# Side-chain changes in a minibinder against the sugar phosphatase YfbT

The target is YfbT, a sugar phosphatase from Nocardiaceae.

Target sequence: MSLQSSRIRRSVTAAAFLFDMDGTLVDSHASIEAVWFEFAERHGVDKAMMAKALPGRLAADIILRVLGPTADLRAALRWIREREHQSPVPVRPIAGTKEFLASVPRDRWAVVTSASRSMMVRRLTAAGLPTPNVAVCAEDVTVGKPDPEGFLSAAQQMGVSIESCVVFEDADAGIAAAHAAGARCIAIGNESGPQVARVDDFESLRVAVHDGALVVDVEPVP

The starting design was a 66-residue helical minibinder.

Starting sequence: MTKREKSPALFNRFYREFRELRARGASPAAIAEFLRNLRRLRSNDDDDDDVDFDEEFIEDFEAAVR

The site on the target combines hydrophobic residues (Leu58, Leu64, Leu73, Leu77), basic ones (Arg74, Arg78, Arg81) and acidic ones (Asp61, Asp72, Asp147). The binder's first helix initially lay against target Leu73, while its third helix faced the arginines. Every structure and binding effect described here is a computational prediction, not a measurement.

## Val65Ile

The Val65Ile candidate was predicted to bind more strongly than the starting design. Binder Val65, in the third helix, had only grazed target Glu139. Isoleucine, one carbon larger, instead lay at the edge of target Leu58, Thr142 and Gly144. Such light contacts do not clearly explain the gain. This became the best design so far.

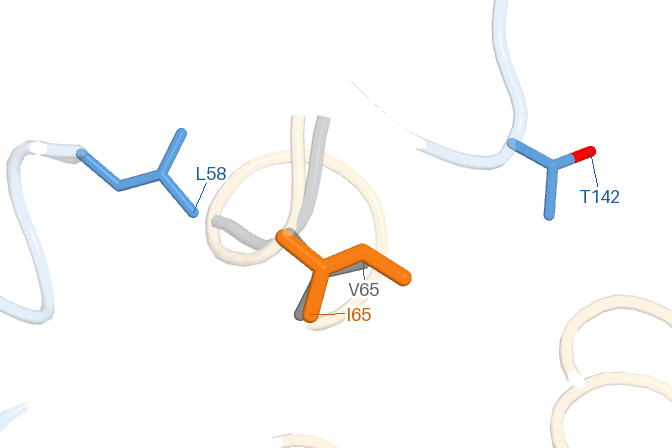
Val65Ile near target Leu58 and Thr142, with the old side chain gray, the new one orange and target residues blue. Throughout, dashed lines are the polar contacts of just the one model drawn; the text counts only contacts that most of the models share.

## Ser7Ala

With Ser7Ala, computed binding came out about equal to that of the best design so far. Binder Ser7, in the first helix, had hydrogen-bonded to target Arg74, whereas alanine has no hydroxyl and made no lasting contact. Binder Glu56 also stopped packing against target Arg78. Neither loss seemed to matter much, and the change was not kept.

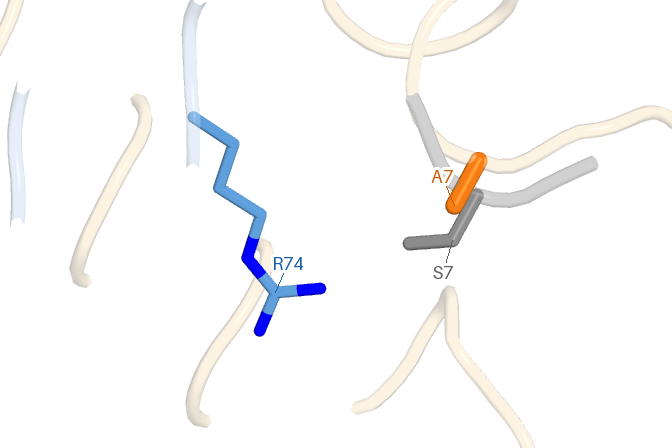
Ser7Ala beside target Arg74.

## Ser7Tyr/Asp60Asn

Per the model, binding after Ser7Tyr/Asp60Asn fell far below that of the best design so far, and the binder could not be placed reliably. Binder Asp60, in the third helix, had formed salt bridges with target Arg74, Arg78 and Arg81. Asparagine removes that charge, while tyrosine adds a large ring where Ser7 met Arg74. Either could have been responsible, and both were dropped.

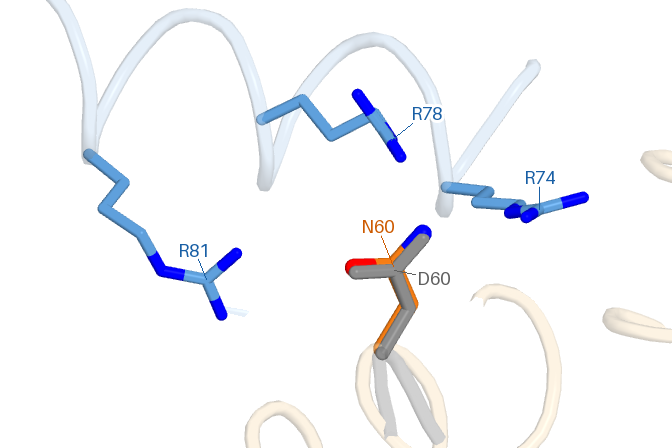
Asp60Asn, overlaid on the earlier pose, with target Arg74, Arg78 and Arg81.

## Phe11Trp/Asp54Glu

Modeling suggested that Phe11Trp/Asp54Glu greatly loosened binding relative to the best design so far, leaving no trustworthy pose. Binder Phe11, in the first helix, had nestled against target Leu73, Arg74 and Leu77, while binder Asp54, in a loop, only brushed Arg74. Tryptophan may have been too large for its space, but this pair alone could not show that. Neither change was kept.

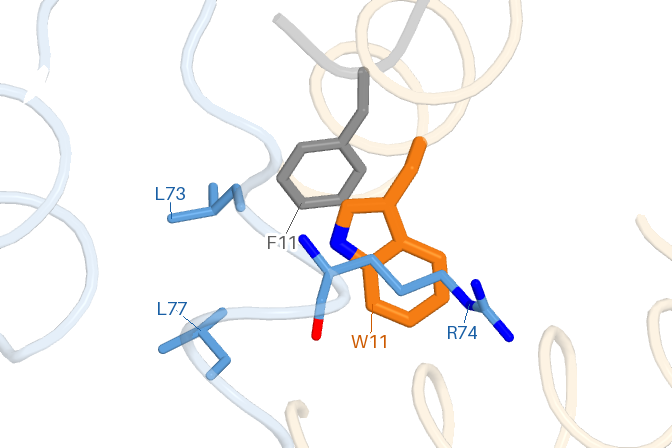
Phe11Trp among target Leu73, Arg74 and Leu77.

## Asn12Leu/Ile31Val

The complex bearing Asn12Leu/Ile31Val was predicted to be much looser than with the best design so far, and its arrangement was uncertain. Binder Asn12, in the first helix, had hydrogen-bonded to the backbone of target Pro69 and Ala71, which a leucine side chain cannot do. Valine also shortened binder Ile31, a second-helix residue that had rested on target Val143. The pair was discarded, its two effects unseparated.

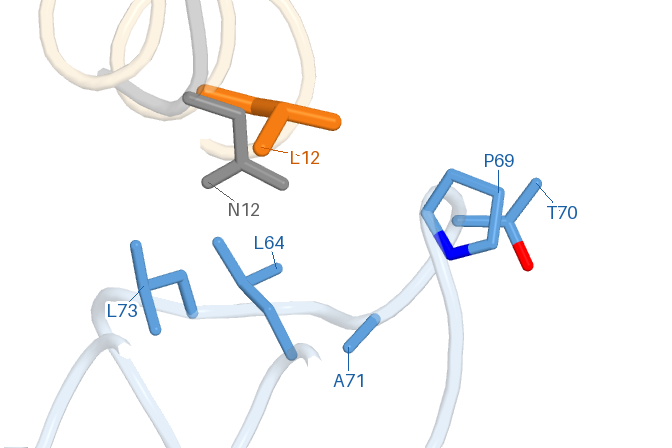
Asn12Leu near target Leu64, Pro69, Ala71 and Leu73.

## Glu56Trp

For the Glu56Trp candidate, predicted binding was far weaker than that of the best design so far. Binder Glu56, in the third helix, had packed against target Arg78 and formed a salt bridge with it. The bulky, neutral tryptophan merely skimmed target Arg74. The pose shifted, parting binder Ile31 from target Val143 and binder Arg66 from target Ala138. Lost charge and added bulk may both have contributed, and glutamate stayed.

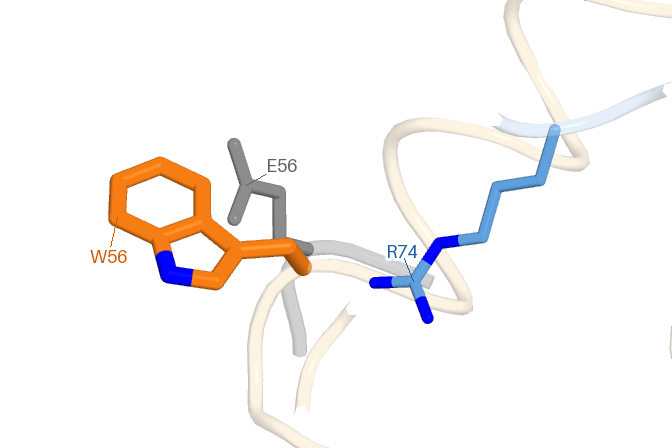
Glu56Trp near target Arg74, with the old binder overlaid on the new pose.

## Asn12His

With Asn12His, modeled binding came out much weaker than for the best design so far, and no dependable pose emerged. Histidine can form hydrogen bonds, but its ring probably could not match those of binder Asn12 to the backbone of target Pro69 and Ala71. Together with the leucine candidate, this suggested a need for asparagine's particular shape and polarity. It was retained.

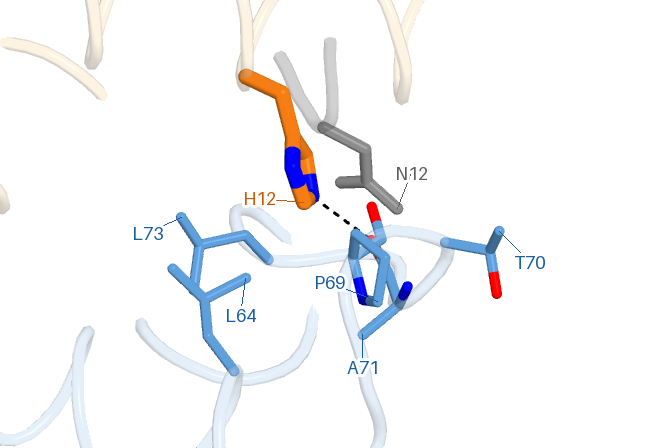
Asn12His near target Leu64, Pro69, Ala71 and Leu73.

## Pro8Thr

Per the model, Pro8Thr raised binding above that of the best design so far. Binder Pro8, in the first helix, had simply packed against target Asp72. Threonine kept that contact and added a hydrogen bond, plausibly because its hydroxyl suits a carboxylate. Binder Arg4 also gained a salt bridge to Asp72, and binder Asp60 packed against target Arg78. The change was carried forward alongside Val65Ile.

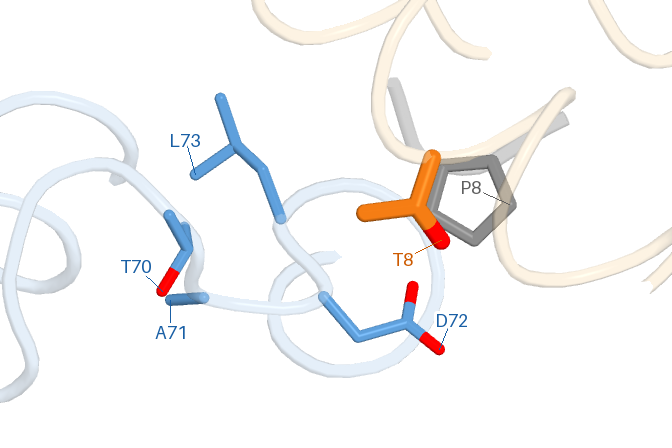
Pro8Thr beside target Thr70, Ala71, Asp72 and Leu73.

## Ser7Ala on the Thr8 background

The modeled complex suggested that Ser7Ala left binding about level with the best design so far. Binder Ser7 now made only glancing contact with target Arg74, and alanine made no persistent contact. The hydroxyl again appeared dispensable, but removing it offered no advantage, so serine stayed.

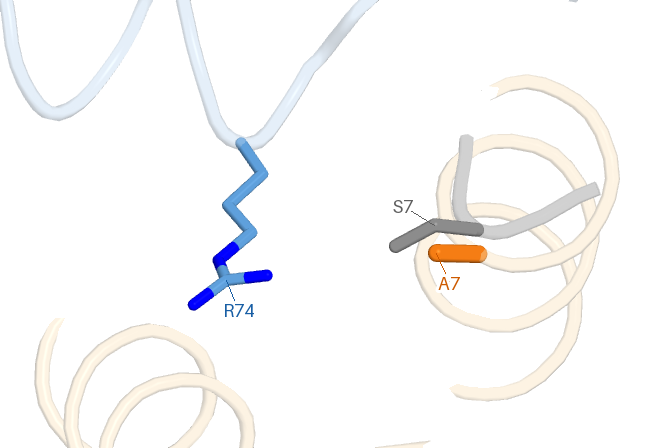
Ser7Ala next to target Arg74.

## Arg19Tyr/Glu56Tyr

The complex with Arg19Tyr/Glu56Tyr was predicted to be far looser than with the best design so far, and had no well-defined pose. Binder Arg19, in the first helix, had formed a salt bridge with target Asp61, as had binder Glu56 with target Arg78. Both charges gave way to large rings. The result echoed Glu56Trp, though the share due to position 19 was unknown. Both changes were set aside.

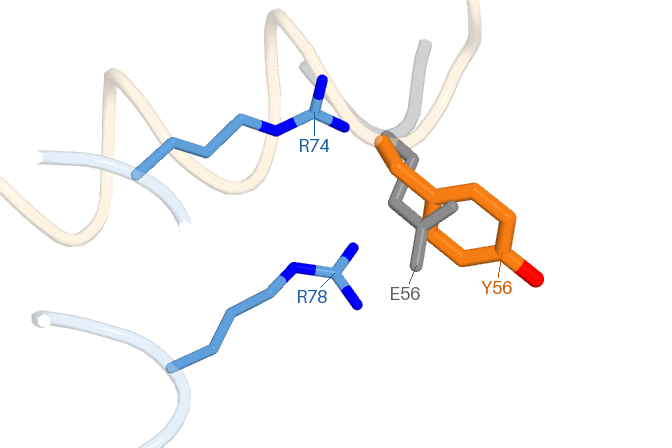
Glu56Tyr, overlaid on the earlier pose, with target Arg74 and Arg78.

## Arg19Gln/Pro28Ser

The Arg19Gln/Pro28Ser candidate had stronger predicted binding than the best design so far. Binder Gln19 replaced arginine's packing and salt bridge at target Asp61 with a hydrogen bond. In the second helix, binder Pro28 had packed against target Val143 and Asp147; serine kept only the Asp147 contact but added a hydrogen bond there. Binder Phe18 also settled against target Leu58.

Neutral hydrogen-bond donors appeared to suit these aspartates, although neither change could be credited alone. Both joined Pro8Thr and Val65Ile in the best design so far.

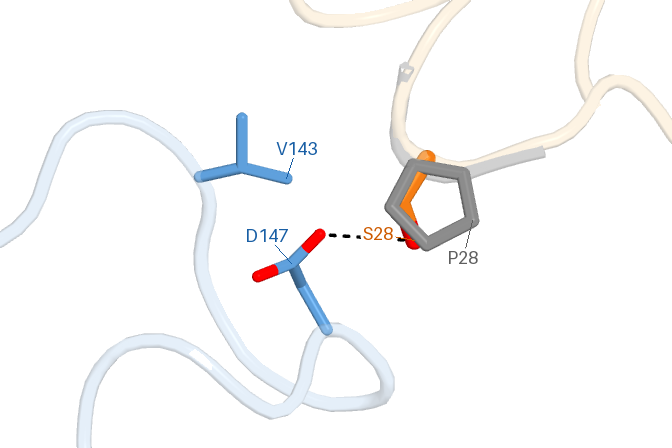
Pro28Ser by target Val143 and Asp147, with the old binder overlaid on the new pose.

## Phe11Leu

With Phe11Leu, computed binding came out far weaker than for the best design so far, and the binder's position was unresolved. Leucine is hydrophobic too, but lacks the flat ring that binder Phe11 laid against target Leu73, Arg74 and Leu77. Taken with the tryptophan candidate, this suggested that exact size and shape mattered here. Phenylalanine stayed.

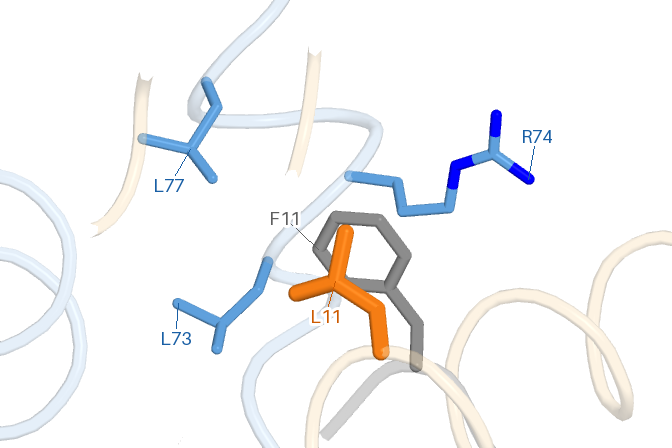
Phe11Leu among target Leu73, Arg74 and Leu77.

## Asp54Glu

Per the model, binding after Asp54Glu moved neither up nor down from the best design so far. Binder Asp54 now formed a salt bridge with target Arg74, and the longer glutamate did likewise, perhaps accommodated by its loop. Though seen on a different background, this tolerance pointed to tryptophan as the likelier problem in Phe11Trp/Asp54Glu. The change was not adopted.

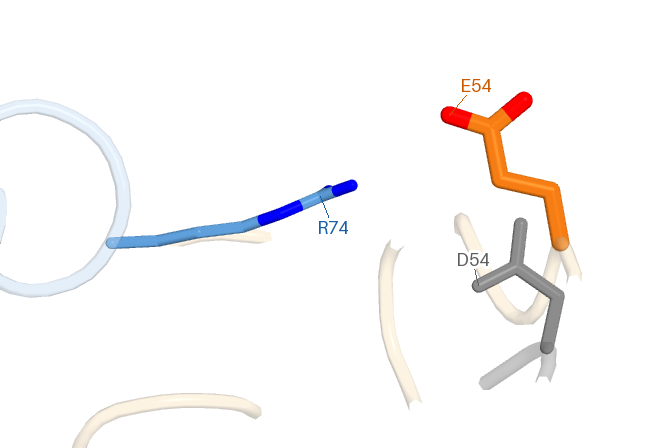
Asp54Glu facing target Arg74.

## Phe57Tyr

The modeled complex suggested that Phe57Tyr bound about as well as the best design so far. At this third-helix binder position, both rings packed against target Arg74, and tyrosine's hydroxyl found no new bond to the target. Binder Ser28 picked up contact with target Val143, to no evident benefit. Phenylalanine was kept.

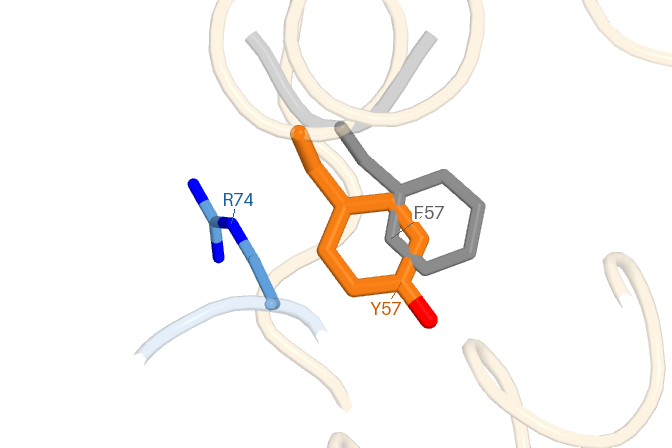
Phe57Tyr against target Arg74.

## Phe11Val/Glu56Gln

The complex bearing Phe11Val/Glu56Gln was expected to be much looser than with the best design so far, and no credible pose was found. Valine offers far less surface than binder Phe11 had presented to target Leu73, Arg74 and Leu77. Glutamine resembles binder Glu56 in size but cannot form its salt bridge with target Arg78. Either loss might have sufficed, and the pair was dropped.

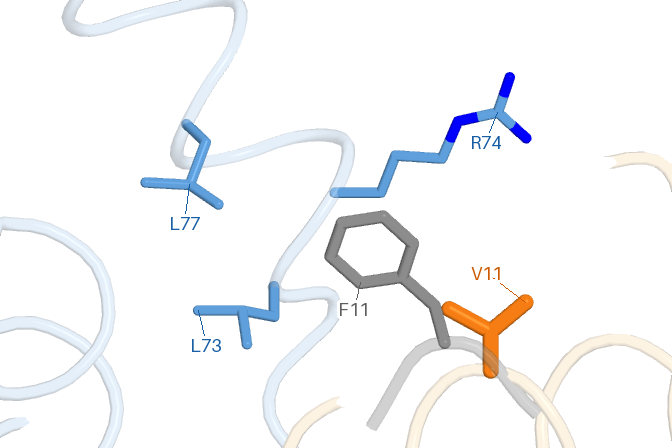
Phe11Val, overlaid on the earlier pose, with target Leu73, Arg74 and Leu77.

## Leu35Ser

For the Leu35Ser candidate, predicted binding was on par with the best design so far. Binder Leu35, in the second helix, had scarcely reached target Thr142, so little was probably lost when serine made no regular contact. A new salt bridge between binder Asp52 and target Arg74 brought no net gain. Leucine stayed.

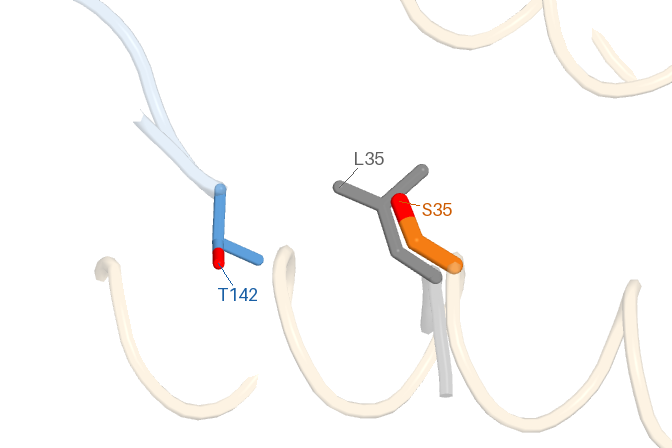
Leu35Ser near target Thr142.

## Phe57Ile

With Phe57Ile, modeled binding came out weaker than for the best design so far. Isoleucine still packed against target Arg74, and binder Glu56 even gained a salt bridge to that residue, so the contacts did not explain the decline. Since tyrosine had been tolerated, a flat aromatic face may suit the arginine better than a branched chain. The change was not kept.

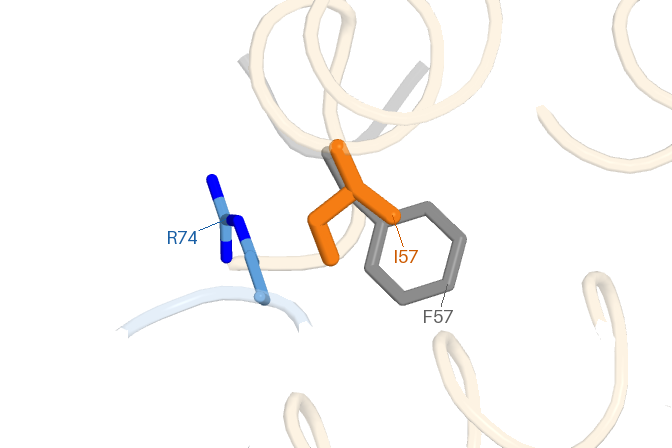
Phe57Ile against target Arg74.

## Phe11Leu/Glu56Gly

Per the model, binding after Phe11Leu/Glu56Gly dropped far below that of the best design so far, with no reliable pose. The binder lost both its ring against target Leu73, Arg74 and Leu77 and its Glu56 salt bridge to target Arg78. Glycine also tends to destabilize helices, but Phe11Leu alone had already caused a large predicted loss, so glycine's effect could not be judged. Neither change was adopted.

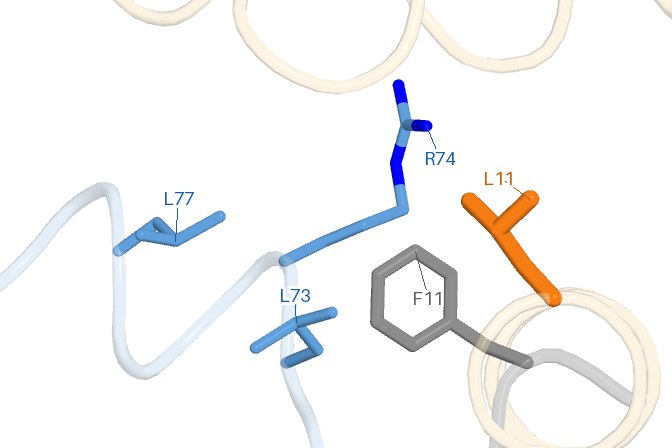
Phe11Leu with target Leu73, Arg74 and Leu77.

## The resulting design

The best design overall carried Pro8Thr/Arg19Gln/Pro28Ser/Val65Ile. It was predicted to bind far more strongly than the starting design, and its interface was modeled with confidence.

Final sequence: MTKREKSTALFNRFYREFQELRARGASSAAIAEFLRNLRRLRSNDDDDDDVDFDEEFIEDFEAAIR

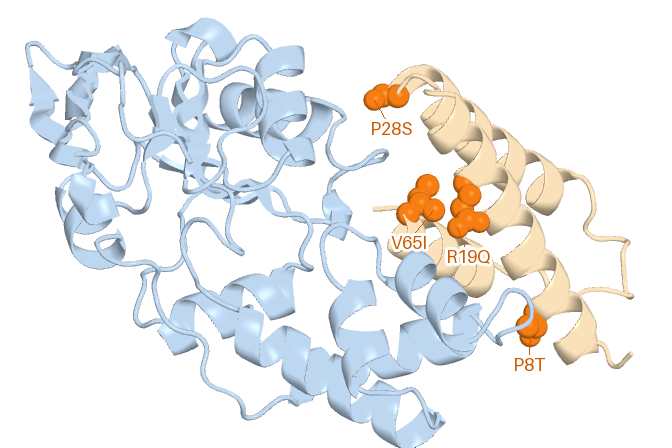
The whole final complex, with the target pale blue, the binder pale orange and the side chains that differ from the start as orange spheres.

## What this target wants from a binder

The predictions favored a closely fitted first helix, with binder Phe11 against target Leu73, Arg74 and Leu77, and binder Asn12 bonded to the backbone of target Pro69 and Ala71. Binder Tyr15 and Phe18, never varied, extended the packing to target Leu64 and Leu58, respectively.

Opposite the target's arginines, the models favored acidic binder residues: Glu56, either aspartate or glutamate at 54, and probably Asp60, which was changed only in a pair. Binder position 57 did best with an aromatic ring.

Predicted gains came with neutral hydrogen-bond donors facing the target's aspartates: binder Thr8 at Asp72 and, tested together, binder Gln19 at Asp61 and Ser28 at Asp147. Isoleucine was also preferred to valine at binder position 65, while Ser7 and Leu35 could be trimmed with little effect.

The predictions argued against resizing binder Phe11, replacing Asn12, putting bulky neutral residues at 56, or removing the ring at 57.